Designing an antibody against the KorC repressor

The target is the KorC repressor protein of Halopseudomonas xinjiangensis, possibly just one domain of it.

Target sequence: MEIPPPYTPKQAYVPTVSLLPYDGGWQAPDREAVRAVLTKAKLDPRLASDFLGVSRKEVNRWTTGEGDVPFACWALLCWRAGVGFTEVWW

The starting antibody Fv: VH: QVQLVQSGAEVKKPGASVKVSCKASGYTITDNPMSWVRQAPGQGLEWMGVIKKDGETKYAQKLQGRVTMTTDTSTSTAYMELRSLRSDDTAVYYCARIDKVAMDVWGQGTTVTVSS VL: DIQMTQSPSSLSASVGDRVTITCRASEDVFVYLSWYQQKPGKAPKLLIYAAEALETGVPSRFSGSGSGTDFTLTISSLQPEDFATYYCQQSKKLATFGQGTKLEIK

Structure prediction before any mutation:
């Protein structure tokens, strides 16, 4: 029996402009970044709804690109996923 | 269109003070923090401090107690005053606007020479 | 204070070369790192912000990467106007610059 070779899946990308402070040039991520961060945070839409205190319908809108994720929600998702947001000194 | 224009060169003796101005145009000066950076001849860039949008200041530790940064919104002008000058304060002094957590617009620089 | 160490301190390269400059922070600065170019007698010019984002008007041959403590500026095909000194700068805490990297024509 032949063992398939291992392959390296592409790492999820989080645009660094989505990691800027809200008043420091922040740009909302696209749906692909939202999906990647949810996966890294180990959150499906139901768990994300519970974690963020928003409806599952809103989370689904972000994952399909029908609406932008709000900054505060994005910051919490990134924090949960280990993509640390931190306050800048300036 | 955003522009920072600094005051002219200064020659000072040790122990004196210098006050460099930085006039902003093309934006409202209190919408962004303003940083000051100096560069001694043949040396790298040295951060001096920042005045934030709310007027709070933070200074580099080595300059604490000798430097004051202010803004005058009526004239759209930022100021940096350095007191008790020493010969090793000889440098080009820059103002720089902070946007996108970076210094996106710089003044042309002001040469300050401190000689006995 | 967060110390920023650039490597190399200087290098010589030819037009068309690929150039890589590194910057290491003494502690985690996340993605709050910027790169500047300075030519003699001129003010610095912002190239890269947020570690990887290209400032408006900067040629696409410039790119930045990294997060945390290790960052890289790359020039994919060196042009005559790129001979300058390059500085990294962290904005996580009280700002600090790297010591600079002088890029000279070979």
């Amino acid at each position: 029996m032949e063992i398939p070779p291992p392959y390296t899946p592409k790492q999820a990308y989080v645009p660094t402009v989505s990691l800027l402070p809200y008043d420091g040039g922040w740009q909302a991520p696209d749906r692909e970044a939202v999906r990647a961060v949810l996966t890294k945070a180990k959150l499906d839409p139901r768990l994300a709804s519970d974690f963020l205190g928003v409806s599952r319908k809103e989370v689904n809108r972000w994952t399909t690109g029908e609406g932008d994720v709000p900054f505060a929600c994005w910051a919490l998702l990134c924090w949960r996923a280990g993509v640390g947001f931190t306050e800048v000194w300036w | 269109q955003v522009q920072l224009v600094q005051s002219g060169a200064e020659v000072k003796k040790p122990g004196a003070s210098v006050k460099v101005s930085c006039k902003a145009s093309g934006y409202t000066i209190t919408d962004n923090p303003m940083s000051w950076v100096r560069q001694a001849p043949g040396q790298g860039l040295e951060w001096m401090g920042v005045i934030k949008k709310d007027g709070e200041t933070k200074y580099a530790q080595k300059l604490q107690g000798r430097v004051t940064m202010t803004t005058d919104t009526s004239t759209s002008t930022a100021y940096m005053e350095l007191r008790s000058l020493r010969s090793d304060d000889t440098a080009v002094y820059y103002c720089a606007r902070i946007d996108k957590v970076a210094m996106d617009v710089w003044g042309q620089g002001t040469t300050v020479t401190v000689s006995s | 204070d967060i110390q920023m160490t650039q490597s190399p301190s200087s290098l010589s390269a030819s037009v068309g070369d690929r150039v890589t400059i590194t910057c290491r922070a003494s502690e985690d600065v996340f993605v709050y790192l910027s790169w500047y170019q300075q030519k003699p007698g001129k003010a610095p010019k912002l190239l890269i912000y947020a570690a990887e984002a290209l400032e408006t008007g900067v040629p696409s041959r410039f790119s930045g990467s990294g997060s945390g403590t290790d960052f890289t500026l790359t020039i994919s095909s060196l042009q005559p106007e790129d001979f300058a000194t390059y500085y990294c700068q962290q904005s996580k805490k009280l700002a600090t610059f790297g010591q600079g990297t002088k890029l000279e024509i070979k």

The site comprises a helical patch at Thr16, Val17 and Leu19, loop residues from Tyr13 to Gly25, and the tail from Gly82 to Trp90. Antibody residues are marked heavy or light and numbered sequentially along each chain; unmarked residues are the target's. Every structure and effect described here is computed by a prediction model, not measured. Each mutant is built on and compared with the reference, the best design so far.

What happens on changing light tyrosine 49 to glutamate? The mutant is predicted to bind far worse. This framework tyrosine only grazes Val17 and Leu20, yet with glutamate the model cannot place the antibody reliably. A charge may be unwelcome beside these nonpolar side chains.

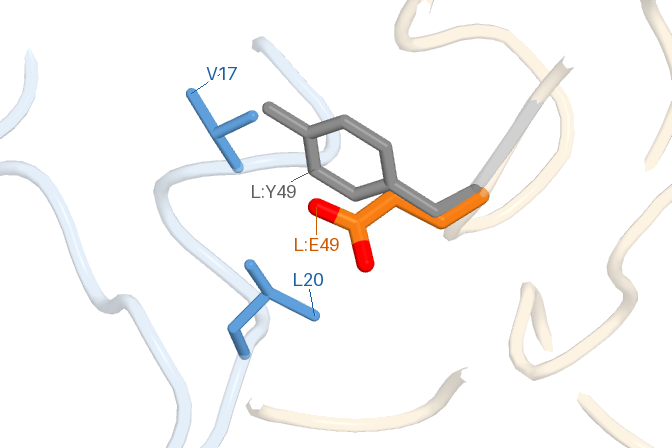
Light tyrosine 49 to glutamate near Val17 and Leu20, overlaid on the earlier pose, with the old side chain gray, the new one orange and target residues blue. Each close-up shows one of several predicted models, with close polar atoms joined by dashes; a bond that most other predictions lack is treated as absent in the text.

Does heavy lysine 52 to arginine make a difference? It is predicted to be neutral, so lysine stays. Both positively charged residues hydrogen bond to the Trp89 backbone, and the packing merely moves from Trp90 to Trp89.

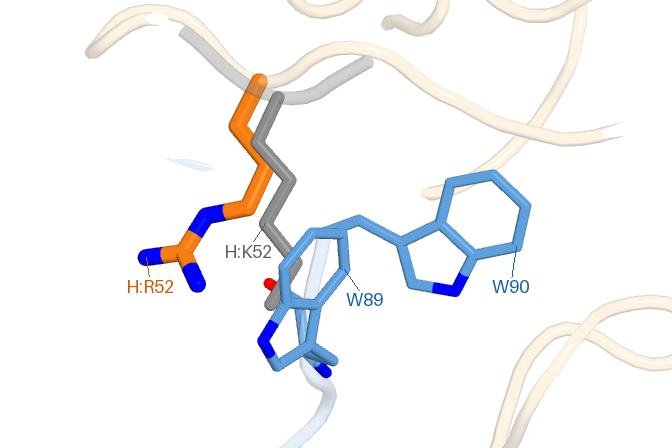
Heavy lysine 52 to arginine, with Trp89 and Trp90.

How about heavy aspartate 99 to phenylalanine with light lysine 92 to asparagine? The pair is expected to enhance affinity and becomes the reference. In CDR-H3, the aspartate has no stable contact, whereas the ring lies against Gly24 and Gly25, and neighboring heavy Lys100 gains a backbone hydrogen bond with Gly24. Glycines leave the main chain exposed, which plausibly suits a flat ring. In CDR-L3, light Asn92 hydrogen bonds to Thr86, replacing the lysine's packing there and its backbone bond with Trp89. Either edit could be responsible.

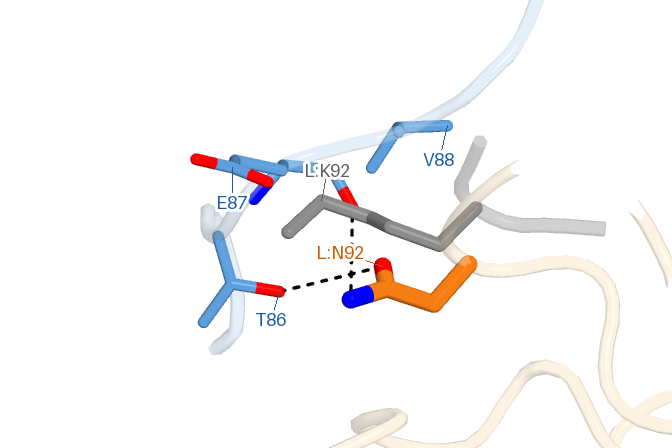
Light lysine 92 to asparagine, with Thr86, Glu87 and Val88.

What does light serine 91 to glutamine do? It is predicted to be beneficial and is carried forward. In this reference the serine only brushes Trp89, and glutamine only brushes Val88, so the contacts do not explain the gain.

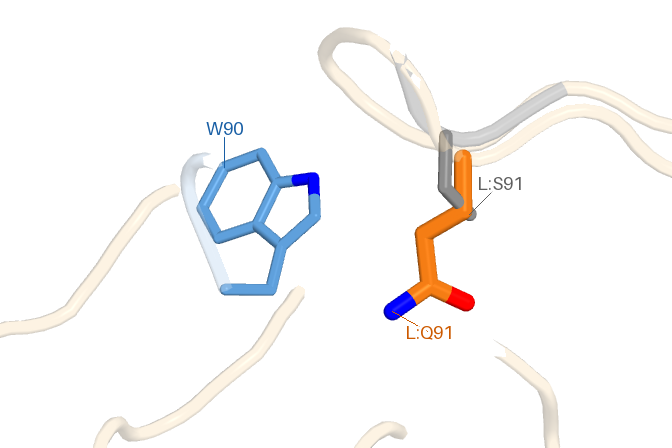
Light serine 91 to glutamine, with Trp90.

What if we combine heavy lysine 53 to leucine, heavy phenylalanine 99 to proline and light phenylalanine 30 to leucine? The mutant is much less likely to bind, by the model. Heavy Leu53 cannot keep the salt bridge to Asp23. Heavy Pro99 makes a backbone bond with Gly25, but the ring packing and the bond from heavy Lys100 to Gly24 disappear. Light Leu30 touches Thr86 instead of Leu19 and Gly84. Any of these losses may contribute.

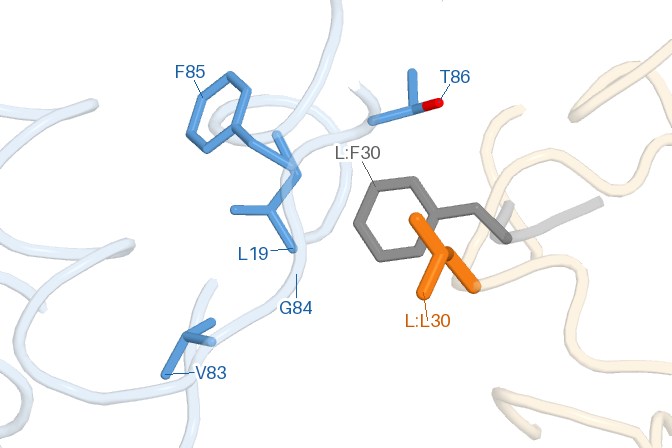
Light phenylalanine 30 to leucine, with Leu19 and Val83 through Thr86.

How do heavy lysine 58 to arginine, heavy isoleucine 98 to methionine and light glutamate 52 to aspartate fare together? They are predicted to stabilize the complex, and all enter the reference. Neither heavy position makes steady contact before or after. In CDR-L2, the glutamate hydrogen bonds to Thr16, while the shorter aspartate bonds to both Thr16 and Tyr13. Light Tyr32 also gains a bond to the Phe85 backbone. A carboxylate suits these hydroxyl-bearing partners, though its contribution is not isolated.

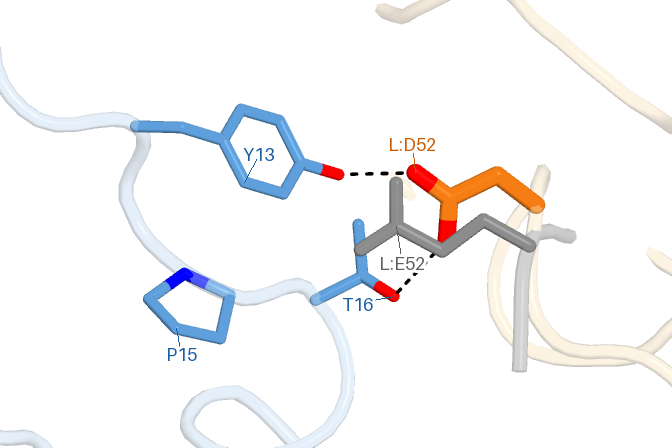
Light glutamate 52 to aspartate, with Tyr13, Pro15 and Thr16.

What follows from heavy phenylalanine 99 to aspartate, valine 101 to threonine and methionine 103 to leucine? Together they are expected to reduce affinity sharply. Heavy Asp99 hardly reaches the glycines that the ring covers. Heavy Thr101 still meets Leu20 and Pro21, but brings a hydroxyl to a nonpolar patch. Heavy 103 has no lasting contact either way, so lost hydrophobic packing in CDR-H3 is a plausible cause.

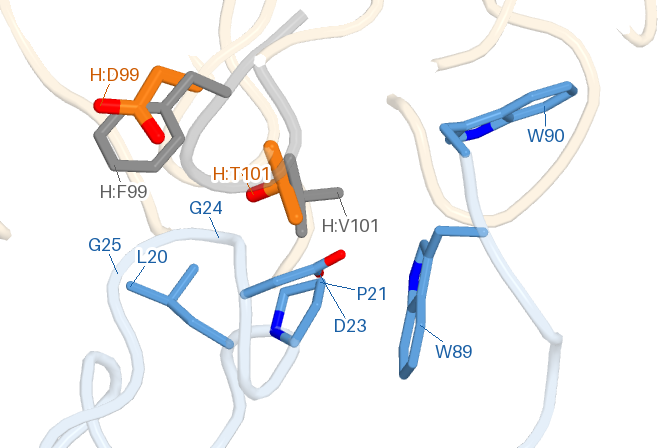
Heavy valine 101 to threonine and phenylalanine 99 to aspartate, with Leu20, Pro21, Gly24 and Gly25.

What about light phenylalanine 30 to serine, aspartate 52 to tryptophan and lysine 93 to threonine? The set is predicted to be strongly deleterious. Serine is too small to replace the ring against Gly82, Val83, Gly84 and Thr86. Tryptophan still rests on Thr16 but gives up the hydrogen bonds to it and Tyr13. Light 93 just skims Glu87 in both forms, making the other edits likelier causes.

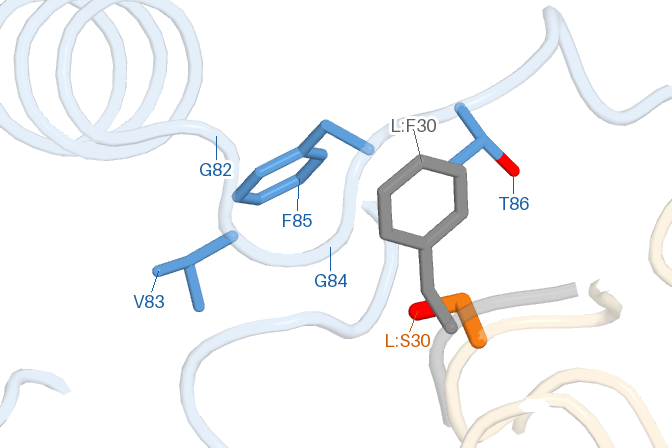
Light phenylalanine 30 to serine, with Gly82 through Thr86.

Where do light valine 31 to tyrosine, alanine 50 to leucine and asparagine 92 to isoleucine lead? The mutant is predicted to bind far worse. Light Tyr31 leaves Thr16 and reaches Tyr7 and Lys10, and light Leu50 lacks the alanine's backbone bond to Thr16. Light Ile92 gains a backbone bond to Trp89, but the pose shifts and light Phe30 loses Gly82 through Gly84. Larger residues near the helix may push the antibody out of position.

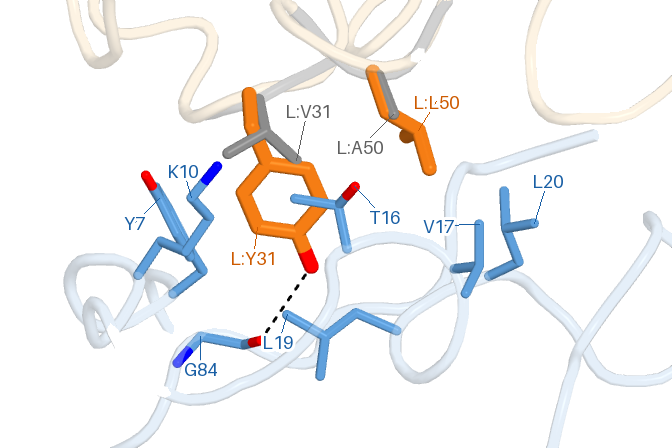
Light valine 31 to tyrosine and alanine 50 to leucine, with Tyr7, Lys10, Thr16, Leu19 and Leu20, and the old binder overlaid on the new pose.

What comes of returning light glutamine 91 to serine? This is predicted to be neutral, and glutamine stays. Light contact with Trp89 and Trp90 becomes backbone hydrogen bonding to both, without a net gain. Glutamine's earlier advantage may depend on the surrounding sequence.

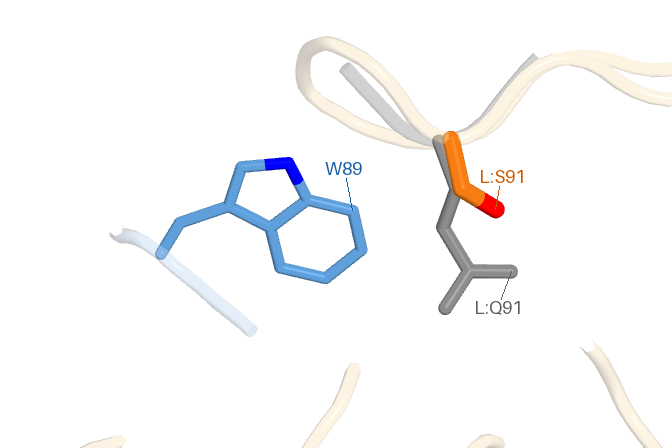
Light glutamine 91 to serine, with Trp89.

How does the model judge light aspartate 52 to leucine, glutamine 91 to valine and asparagine 92 to tyrosine? They are predicted to destabilize the complex. Light Val91 gains backbone bonds to Trp89 and Trp90, and light Tyr92 packs against Thr86 and Val88. Leucine, however, cannot keep the aspartate's bonds to Tyr13 and Thr16, a loss that may outweigh those additions.

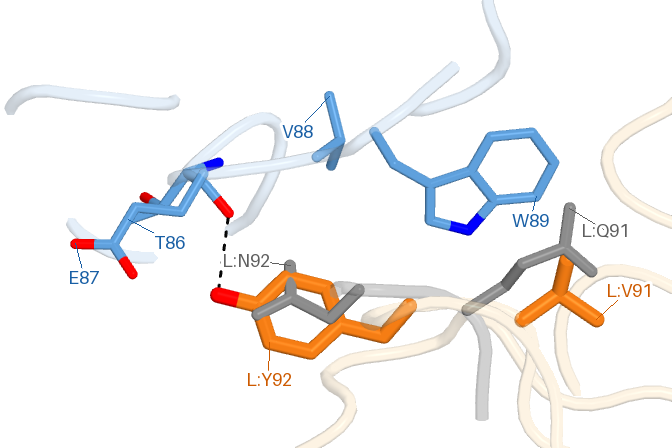
Light asparagine 92 to tyrosine and glutamine 91 to valine, with Thr86 through Trp89.

And light asparagine 92 to serine, alone? It is expected to reduce affinity. The asparagine now only skirts Thr86 through Trp89, and serine skirts less of that stretch. Light Tyr32 also loses its packing against Leu19 and Gly84, so the effect may be indirect.

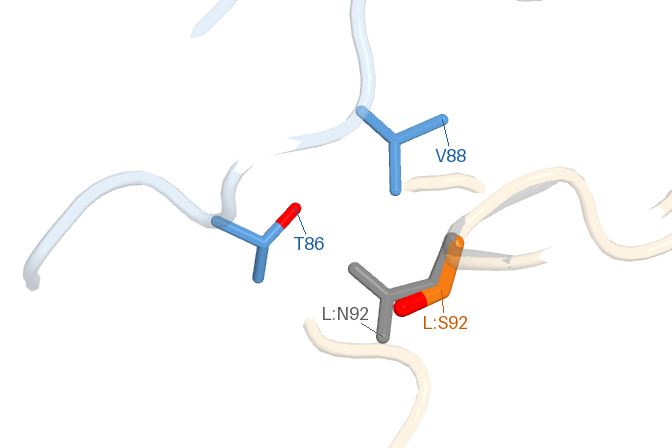
Light asparagine 92 to serine, with Thr86 and Val88, and the old binder overlaid on the new pose.

What is the effect of heavy methionine 98 to phenylalanine, heavy phenylalanine 99 to arginine and light glutamine 91 to isoleucine? Binding is much less likely, by the model. Heavy Phe98 newly packs against Trp89 and Trp90, and light Ile91 against Trp89. But heavy Arg99 leaves the glycines, and heavy Lys100 loses Leu20 and Gly24. Contact with the tryptophans apparently cannot make up for this.

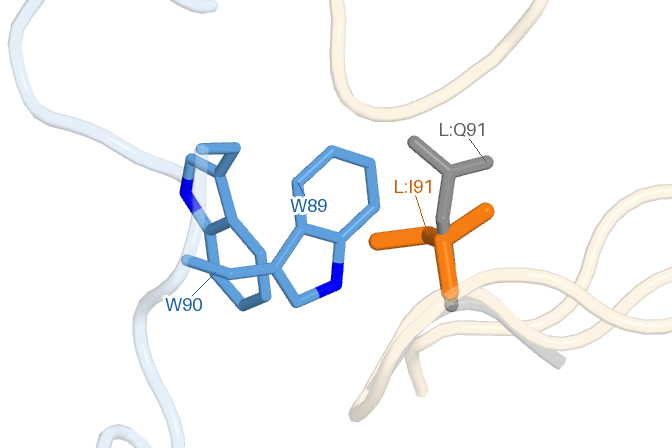
Light glutamine 91 to isoleucine, with Trp89 and Trp90.

Now suppose we take heavy arginine 58 to tyrosine, light phenylalanine 30 to methionine and light glutamine 91 to valine? The mutant is predicted to bind worse. Heavy Tyr58 and light Val91 both gain packing against Trp90, while light Met30 keeps Gly84 and Thr86 but misses Gly82 and Val83. A flexible chain may cover this surface less well than a ring.

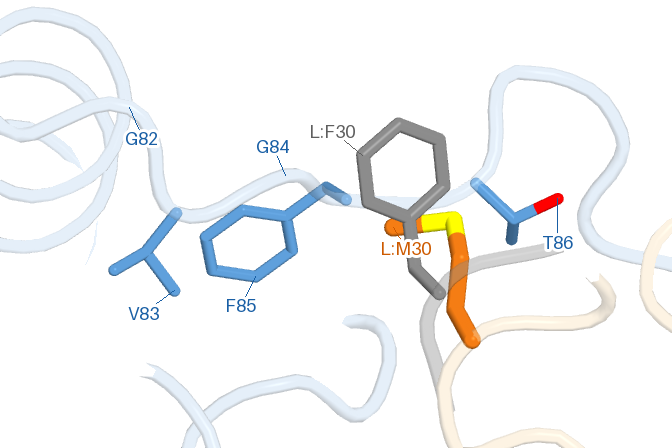
Light phenylalanine 30 to methionine, with Gly82 through Thr86.

What does light phenylalanine 30 to tyrosine bring? Predicted affinity is essentially unchanged, and phenylalanine stays. Tyrosine covers the same Gly82, Val83, Gly84 and Thr86, suggesting that the ring matters and the hydroxyl is tolerated.

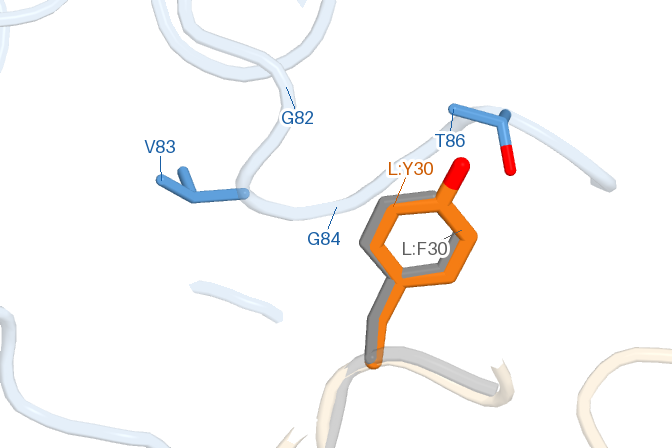
Light phenylalanine 30 to tyrosine, with Gly82, Val83, Gly84 and Thr86.

How about light tyrosine 32 to arginine with leucine 94 to tyrosine? The pair is predicted to destabilize the complex greatly. Light Tyr32 bonds to the backbones of Leu19 and Phe85, linking the helix and tail. Arginine bonds to the Phe85 and Glu87 backbones but abandons Leu19. Light Tyr94 reaches Trp89, which the leucine does not, yet this seems too little to offset the broken link.

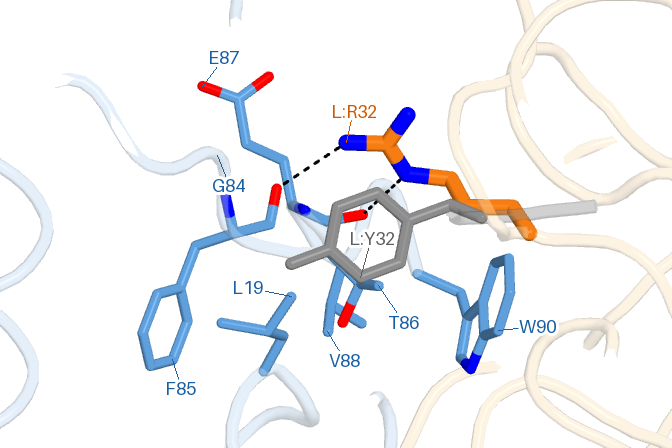
Light tyrosine 32 to arginine, with Leu19 and Gly84 through Val88.

What happens with light tyrosine 32 to phenylalanine? It is predicted to be deleterious. The ring packs against Leu19, Phe85 and Thr86, but without the hydroxyl the bonds to the target's backbone vanish, and light Phe30 loses much of its packing. The hydroxyl probably helps seat CDR-L1.

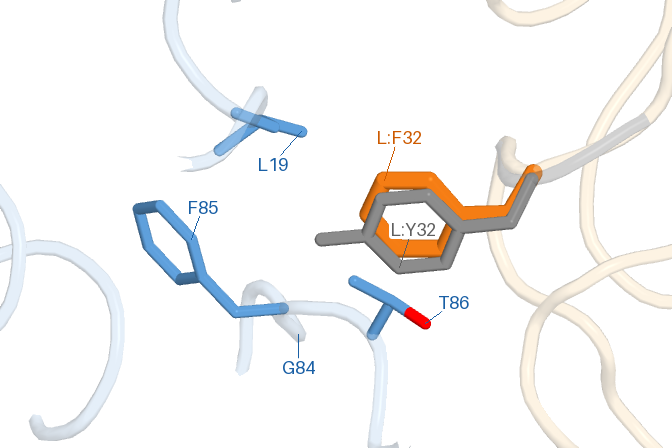
Light tyrosine 32 to phenylalanine, with Leu19, Gly84, Phe85 and Thr86, and the old binder overlaid on the new pose.

What results from heavy phenylalanine 99 to aspartate, heavy valine 101 to threonine and light asparagine 92 to lysine? They are expected to reduce affinity greatly. Light Lys92 touches the tail only lightly, like asparagine. Heavy Thr101 keeps Leu20 and Pro21, but heavy Asp99 again scarcely meets the glycines, and heavy Lys100 loses Leu20. Both mutants sharing these heavy edits suffer a large drop, which implicates the pair without separating them.

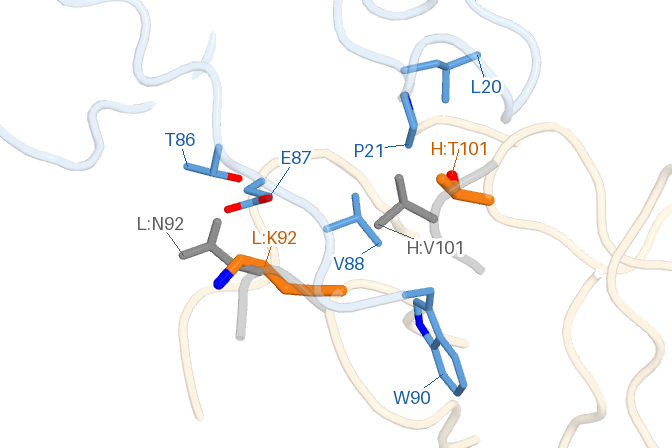
Heavy valine 101 to threonine and light asparagine 92 to lysine, with Leu20, Pro21 and Thr86 through Val88.

The best design is thus the standing reference, with heavy Arg58, Met98 and Phe99 and light Asp52, Gln91 and Asn92. It is predicted to bind far better than the start, with a confidently modelled interface.

Its sequence is: VH: QVQLVQSGAEVKKPGASVKVSCKASGYTITDNPMSWVRQAPGQGLEWMGVIKKDGETRYAQKLQGRVTMTTDTSTSTAYMELRSLRSDDTAVYYCARMFKVAMDVWGQGTTVTVSS VL: DIQMTQSPSSLSASVGDRVTITCRASEDVFVYLSWYQQKPGKAPKLLIYAADALETGVPSRFSGSGSGTDFTLTISSLQPEDFATYYCQQQNKLATFGQGTKLEIK

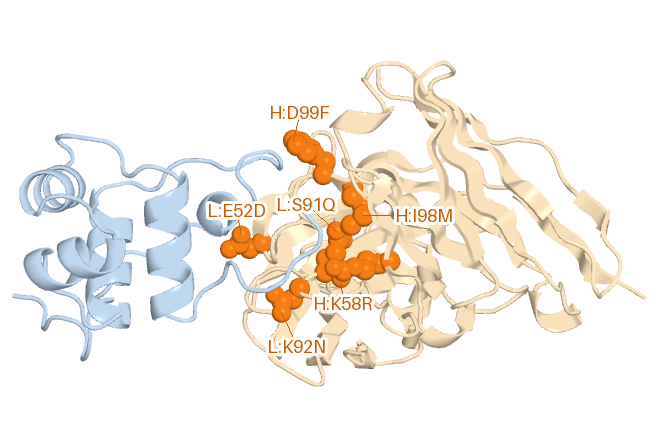
The final complex, with the target pale blue, the binder pale orange and side chains that differ from the start as orange spheres.

For this target, the predictions favor aromatic rings over the glycine-bearing stretches: phenylalanine at heavy 99 for Gly24 and Gly25, and phenylalanine or tyrosine at light 30 for Gly82 through Thr86. They favor tyrosine at light 32, bonding to the Leu19 and Phe85 backbones, and aspartate at light 52 for Tyr13 and Thr16. Leu20 is best met by light Tyr49, heavy Lys100 and heavy Val101, and Asp23 by the positive charge of heavy Lys53. Light 31 and 50 appear best kept small, and light 92 prefers asparagine to serine. Several of these preferences rest on combined edits, but the predictions consistently discourage charge at light 49 or heavy 99, loss of the light Tyr32 hydroxyl, and trading any of these contacts for more packing against Trp89 and Trp90.